The target is PqqD, the pyrroloquinoline quinone biosynthesis peptide chaperone from Actinomycetes.

Target sequence: MDITDPTARPRLAPHVRMVFNAARGEHALLSPETVWVINATGAAIVELCDSQRTIAEIGAELRGRYDQVADGDVQRFVADLVTKHGMEVDHG

Starting nanobody, numbered sequentially rather than by an antibody scheme: QVQLQESGGGLVQAGGSLRLSCAASGIILSEDWTAWYRQTPGKQRERIAIILDDGSTNYVDSVKGRFTISRDDAKNTMYLQMNSLIPEDTAVYYCNLLILERGRLDEFWGRGTQVTVSS

Structure prediction before any mutation:
Amino acid sequence: MDITDPTARPRLAPHVRMVFNAARGEHALLSPETVWVINATGAAIVELCDSQRTIAEIGAELRGRYDQVADGDVQRFVADLVTKHGMEVDHG
Amino acid sequence: QVQLQESGGGLVQAGGSLRLSCAASGIILSEDWTAWYRQTPGKQRERIAIILDDGSTNYVDSVKGRFTISRDDAKNTMYLQMNSLIPEDTAVYYCNLLILERGRLDEFWGRGTQVTVSS
């Protein structure tokens, strides 16, 4: 299982969407069964998960915009959500 | 102290309708997210509908088009309108309040109300 493969192309799982609570200033991923609170970095990653960008490309794009995105942060975020059924990946 | 109280459950014939209510005290519902869950014996509690702070809603497929979640901000009360009921809708229905705060999800629950759909 290569869910940490940097060439994989992630997307939110079906029926999962990102939402923002303006009163609380918090992002979350919402599914019929669960809610996952995510921080600003996670929200930025999700915005780039379009099933066309690879994990490596997402990481490179975020490091170009935000200095505090470490190598492997995108891989770990995606792997965690795949395990929780919040994301899916396409393999080439 | 946050309290949620469900009402409106009962016995109804298949094809019928019920409206569940969830009255809240100790908190203003419109600032956070509220949801309806249901649970049948031996199964995990499942969320079937949610209404967000901006009024947007989400439903599981099994209830789409038949159930409508809504909120009356003046009464600080959430509702679930259930139409075209089928025996598979028989369950205990729970009101749930979800507060996203400082990277955490805090949840509050009502006691539940029984809905029984007979054929």

All structures and binding effects described here are computational predictions, not experimental findings.

The first design makes the substitution D53Q in CDR2, where the aspartate rests against target N21. Against the target, this form is predicted to perform far worse than the starting design, which remains the baseline. The model cannot place the variant reliably. Glutamine is longer and uncharged, so the site may depend on aspartate's compact size, its charge, or both.

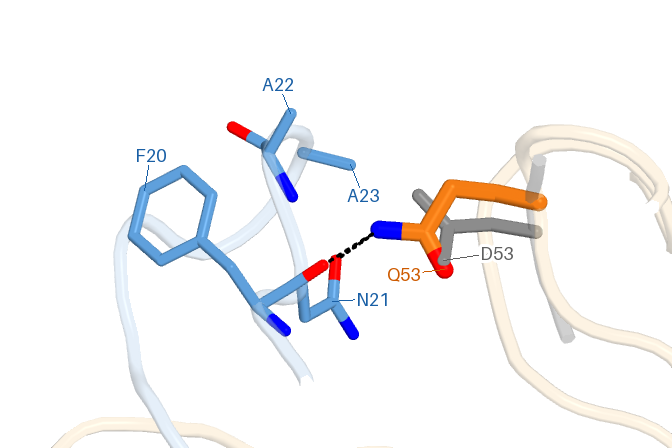
D53Q beside target F20, N21, A22 and A23, with the old side chain in gray, the new one in orange and target residues in blue. Dashes in these pictures mark polar contacts in a single prediction; only those that persist from model to model count as bonds in the text.

L100K replaces a CDR3 leucine that lies against target E26 and V37. It is expected to make the binder far less potent, and is dropped. No dependable binding mode emerges. Although lysine could in principle pair with E26, this position seems to need leucine's particular nonpolar shape.

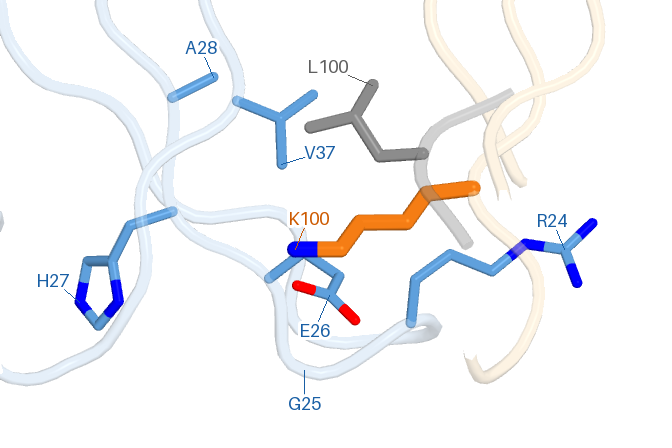
L100K overlaid on the baseline pose, near target R24, E26, A28 and V37.

T57I changes a CDR2 threonine that only grazes target R17. In this binder it is predicted to impair binding, so threonine stays. The variant's placement is uncertain, and so faint an original contact does not explain the loss.

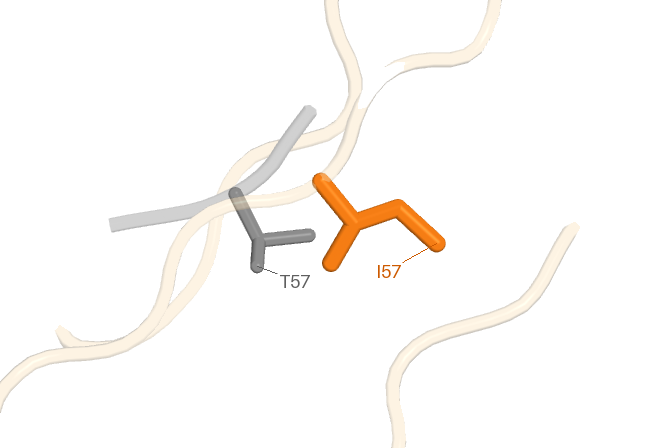
T57I, with no target residue close enough to be drawn.

W33I exchanges the CDR1 tryptophan that covers target V19, N21 and A28. The variant is modelled to bind far less tightly than the baseline and is set aside. It finds no convincing pose. Isoleucine is hydrophobic too, but its short, branched side chain probably cannot replace a flat aromatic face on this patch.

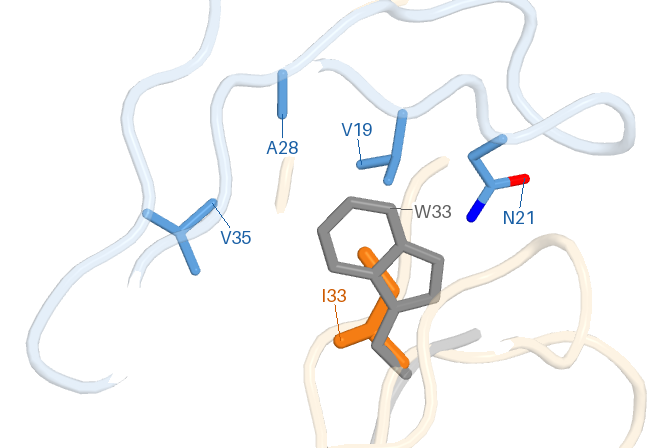
W33I overlaid on the baseline pose, with target V19, N21, A28 and V35.

R102K alters a CDR3 residue that forms a backbone hydrogen bond with target E26. It is predicted to be about neutral for binding, and the baseline keeps arginine. Lysine makes the same bond, as one would expect of a main-chain contact.

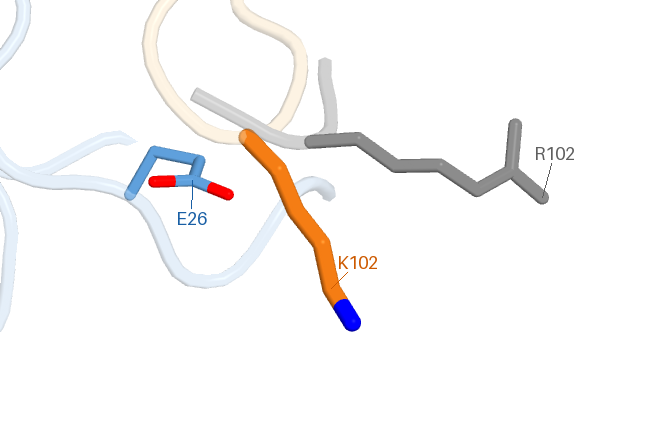
R102K next to target E26.

The next design is I50H/R102M/R104I. In CDR2, I50 leans on target L30; in CDR3, R102 has its backbone bond to target E26 and R104 brushes target V37. The combination falls far short of the baseline in predicted binding and is discarded. Its pose is too uncertain to read. A polar histidine against L30 is a plausible cause, but the effects of the three substitutions cannot be separated.

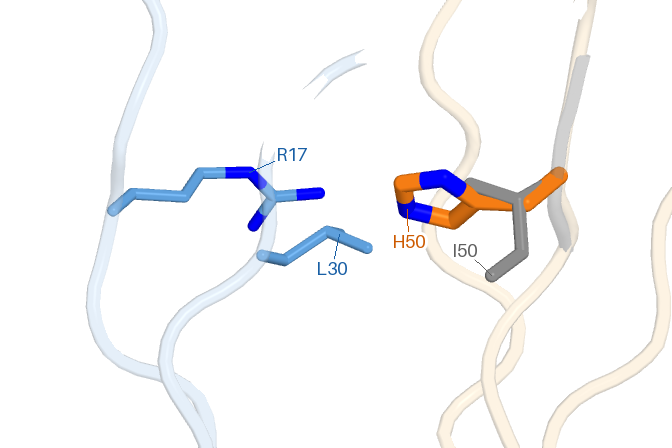
I50H overlaid on the baseline pose, with target R17 and L30.

E101Y replaces the CDR3 glutamate that forms a salt bridge with target R24. This form performs on a par with the baseline in the prediction and is not adopted. Tyrosine only skims target R24 and E26. The salt bridge thus appears dispensable, perhaps because binder D32 also pairs with R24 in the baseline.

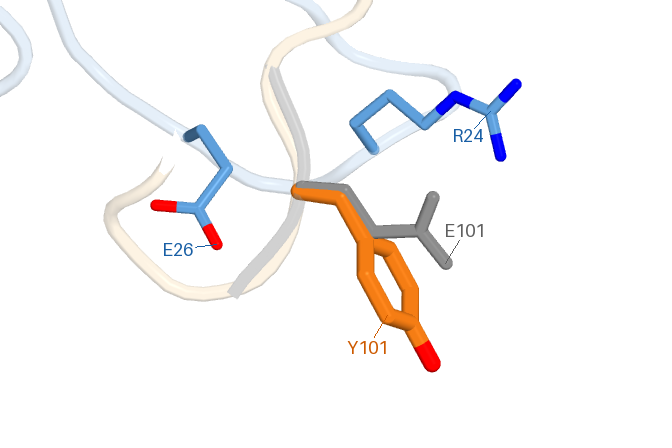
E101Y with target R24 and E26.

R102G removes the side chain from the CDR3 residue whose backbone bonds to target E26. The binder is expected to be about equally potent, and the baseline is unchanged. The hydrogen bond survives even with glycine, which suggests that the main chain does the work here.

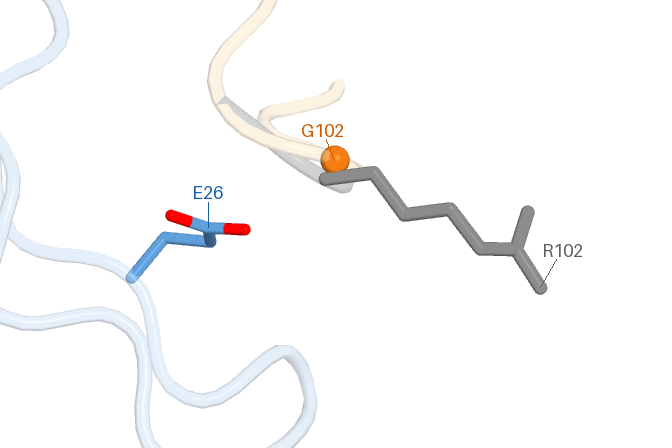
R102G next to target E26.

N58E changes a CDR2 asparagine in marginal contact with target R17, L30 and P32. It improves predicted binding and becomes the new baseline. Glutamate forms a salt bridge with R17. Its extra reach and negative charge likely turn a passing contact into a useful one.

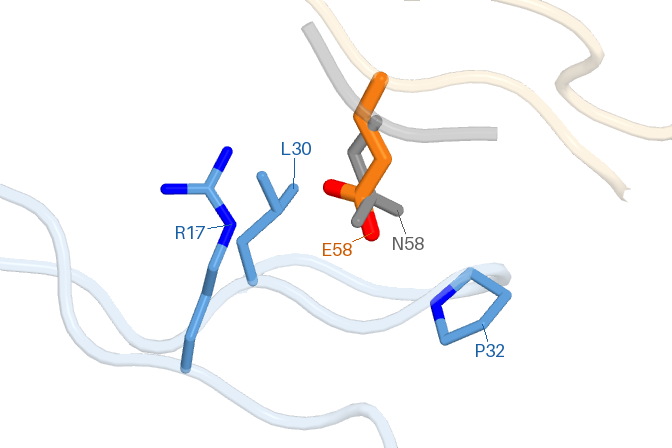
N58E with target R17, L30 and P32.

W33F/S56Y/G103H touches all three CDRs. In the current baseline, W33 lies over target V19, A28 and V35, S56 just reaches target R17, and G103 sits at the fringe of target E26 and V37. The variant is modelled to bind more tightly than the baseline, and all three substitutions are carried forward.

F33 settles against target V19 and N21, keeping an aromatic ring on that patch. Y56 both lies along target R17 and hydrogen-bonds to it. H103 makes backbone and side-chain hydrogen bonds with target E26 and contacts target N39, while binder L105 gains a contact with target V37. Larger side chains that can hydrogen-bond plausibly make better use of these polar neighbors than serine and glycine do, though no single substitution can be credited.

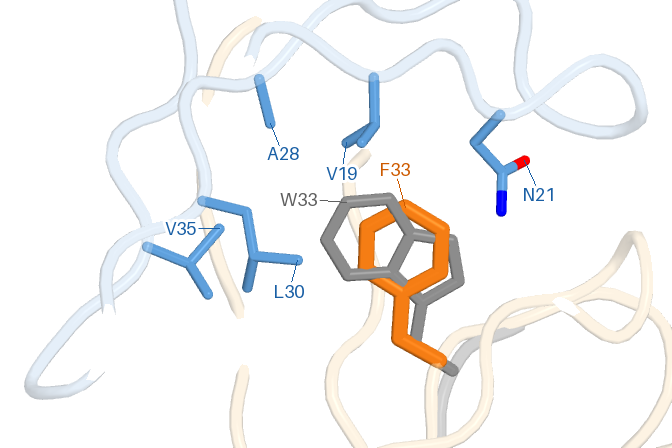
W33F with target V19, N21, A28, L30 and V35.

D32E/F33L/L52F alters the CDR1 aspartate paired with target R24, the neighboring ring on target V19 and N21, and a CDR2 leucine that also meets V19. The set is predicted to be strongly detrimental and is not kept. No reliable complex results. Losing the aromatic at binder position 33 would be consistent with W33I, but a longer acid at 32 or added bulk at 52 could also be responsible.

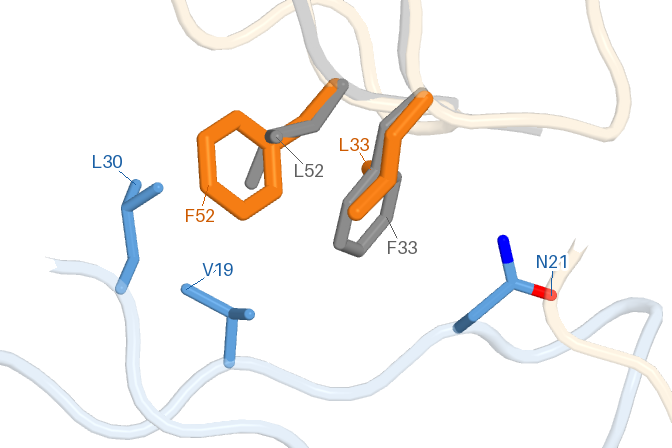
L52F and F33L overlaid on the baseline pose, with target V19, N21 and L30.

R102N puts a small amide at the CDR3 position that bonds to target E26 through its backbone. This design roughly matches the baseline in predicted binding, so arginine stays. The bond is again preserved, and neither side-chain length nor positive charge seems to matter much.

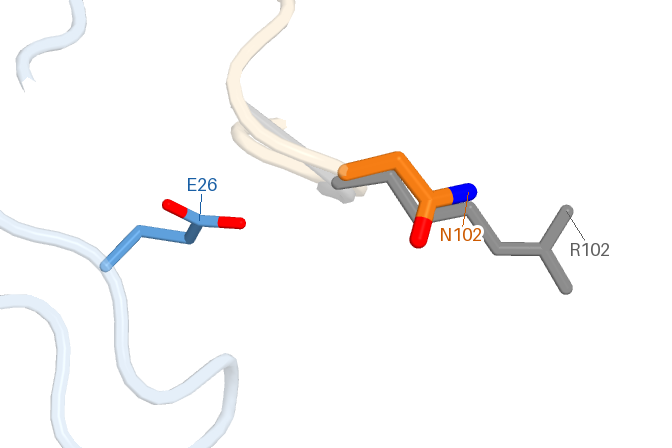
R102N next to target E26.

In F33L/H103L/L105H, the outgoing F33 contacts target V19 and N21, H103 bonds to target E26 and touches target N39, and L105 covers target V35 and V37. This form is computed to perform far worse than the baseline and is dropped. The model offers no trustworthy pose. The design removes an aromatic ring, takes a hydrogen-bonding side chain away from an acid, and puts a polar one against valines; any of these could contribute.

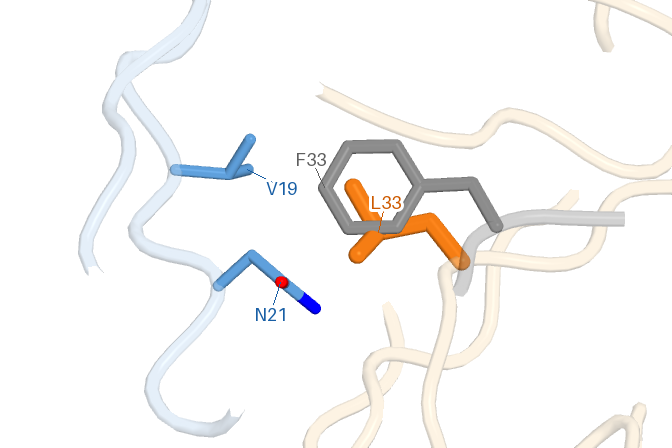
F33L with target V19 and N21.

E31Q/L100S/R102S spans CDR1 and CDR3. E31 has a backbone hydrogen bond with target N21 and rests on target A23, L100 fits against target E26, A28 and V37, and R102 has its backbone bond to E26. The substitutions are expected to leave the binder far less potent, and none is retained. The binding mode is unresolved. Given the tolerance of binder position 102 and the result of L100K, losing the leucine is the leading suspect, although E31Q is untested alone.

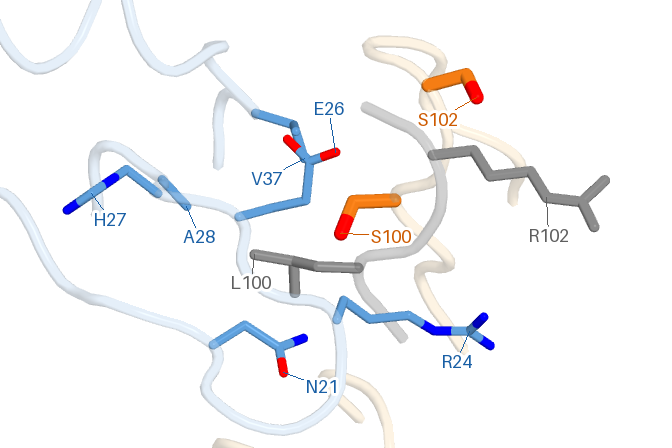
L100S and R102S overlaid on the baseline pose, with target N21, R24, E26, H27, A28 and V37.

L98M replaces a CDR3 leucine that makes only slight contact with target V35. It is predicted to improve binding and joins the baseline. Methionine now sits properly against V35, probably because its longer, flexible chain closes a gap while staying nonpolar.

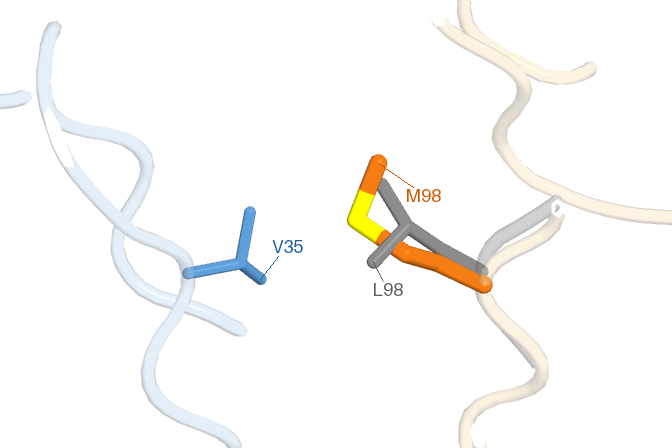
L98M beside target V35.

R104K changes the CDR3 arginine at the edge of target V37. The variant is modelled to bind about as tightly as the baseline and is not taken up. Lysine makes the same glancing contact, as might be expected of a conservative exchange at the rim of the interface.

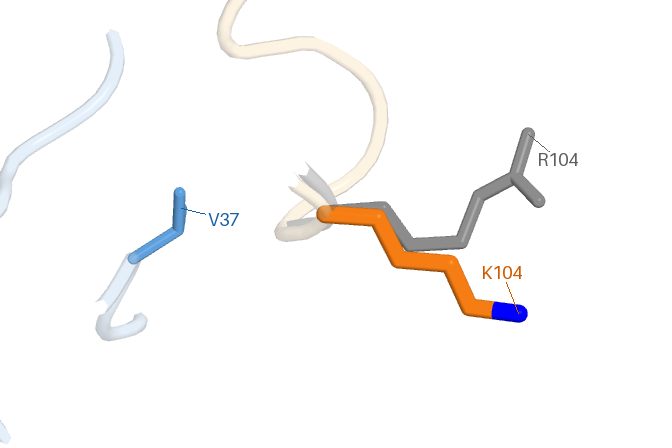
R104K beside target V37.

D53Y places an aromatic ring where the CDR2 aspartate meets target N21. It is predicted to be highly detrimental, so aspartate stays. The variant cannot be positioned with any certainty. Like glutamine, tyrosine is larger and neutral, so the two designs suggest a preference for a small acid without distinguishing size from charge.

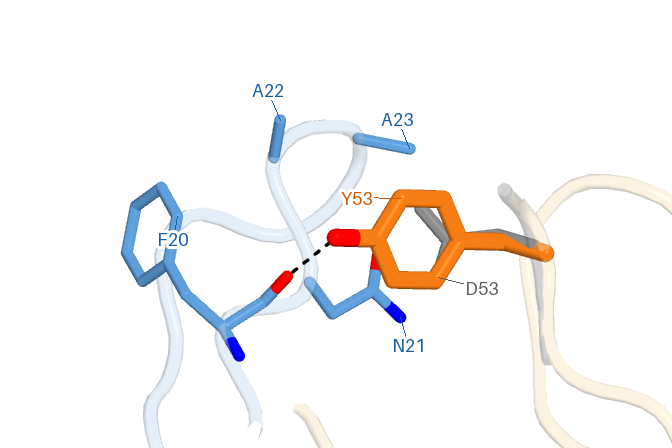
D53Y with target F20, N21, A22 and A23.

L100F enlarges the CDR3 leucine lying against target E26 and V37. This design underperforms the baseline by a wide margin in predicted binding and is not kept. Phenylalanine reaches target N21, R24, E26, A28, V35 and V37, but binder L105 loses its contact with V35. The ring may crowd the site and disturb the loop, so touching more of the target need not mean fitting it better.

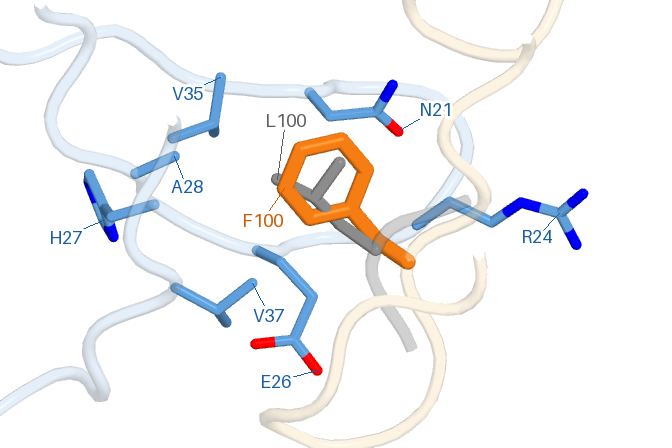
L100F with target N21, R24, E26, H27, A28, V35 and V37.

The best design overall carries W33F/S56Y/N58E/L98M/G103H. Its predicted binding is far better than that of the starting nanobody, and its modelled interface is moderately confident.

Final sequence: QVQLQESGGGLVQAGGSLRLSCAASGIILSEDFTAWYRQTPGKQRERIAIILDDGYTEYVDSVKGRFTISRDDAKNTMYLQMNSLIPEDTAVYYCNLMILERHRLDEFWGRGTQVTVSS

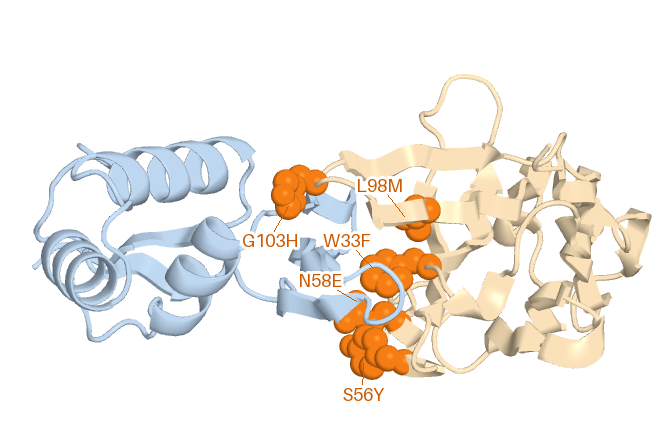
The final complex, with the target in pale blue, the binder in pale orange and side chains that differ from the start as orange spheres.

The predictions favor a binder that covers the nonpolar strand residues of PqqD with well-fitted side chains. Target V19 and N21 call for an aromatic at binder position 33, with L52 and the compact D53 alongside. Target V35 and V37 suit flexible aliphatic residues, supplied by M98, L100 and L105. Leucine at 100 appears especially hard to replace, since both a charged and an aromatic substitute fare far worse.

Around that core, the favored designs give the target's charged residues complementary partners. Target R17 takes binder Y56, and the acid at 58 helps when introduced, although its salt bridge is not evident in the final model. Target R24 pairs with binder D32, while target E26 bonds with binder H103 and the backbone at 102. Binder E31 and framework R47 add hydrogen bonds involving the backbone, to target N21 and S31 respectively. The predicted gains come in designs that build out positions with only marginal contact, whereas binder positions 101, 102 and 104 tolerate the single substitutions tried without benefiting. The predictions argue against aliphatic residues at 33, larger neutral residues at 53, charge or extra bulk at 100, and isoleucine at 57.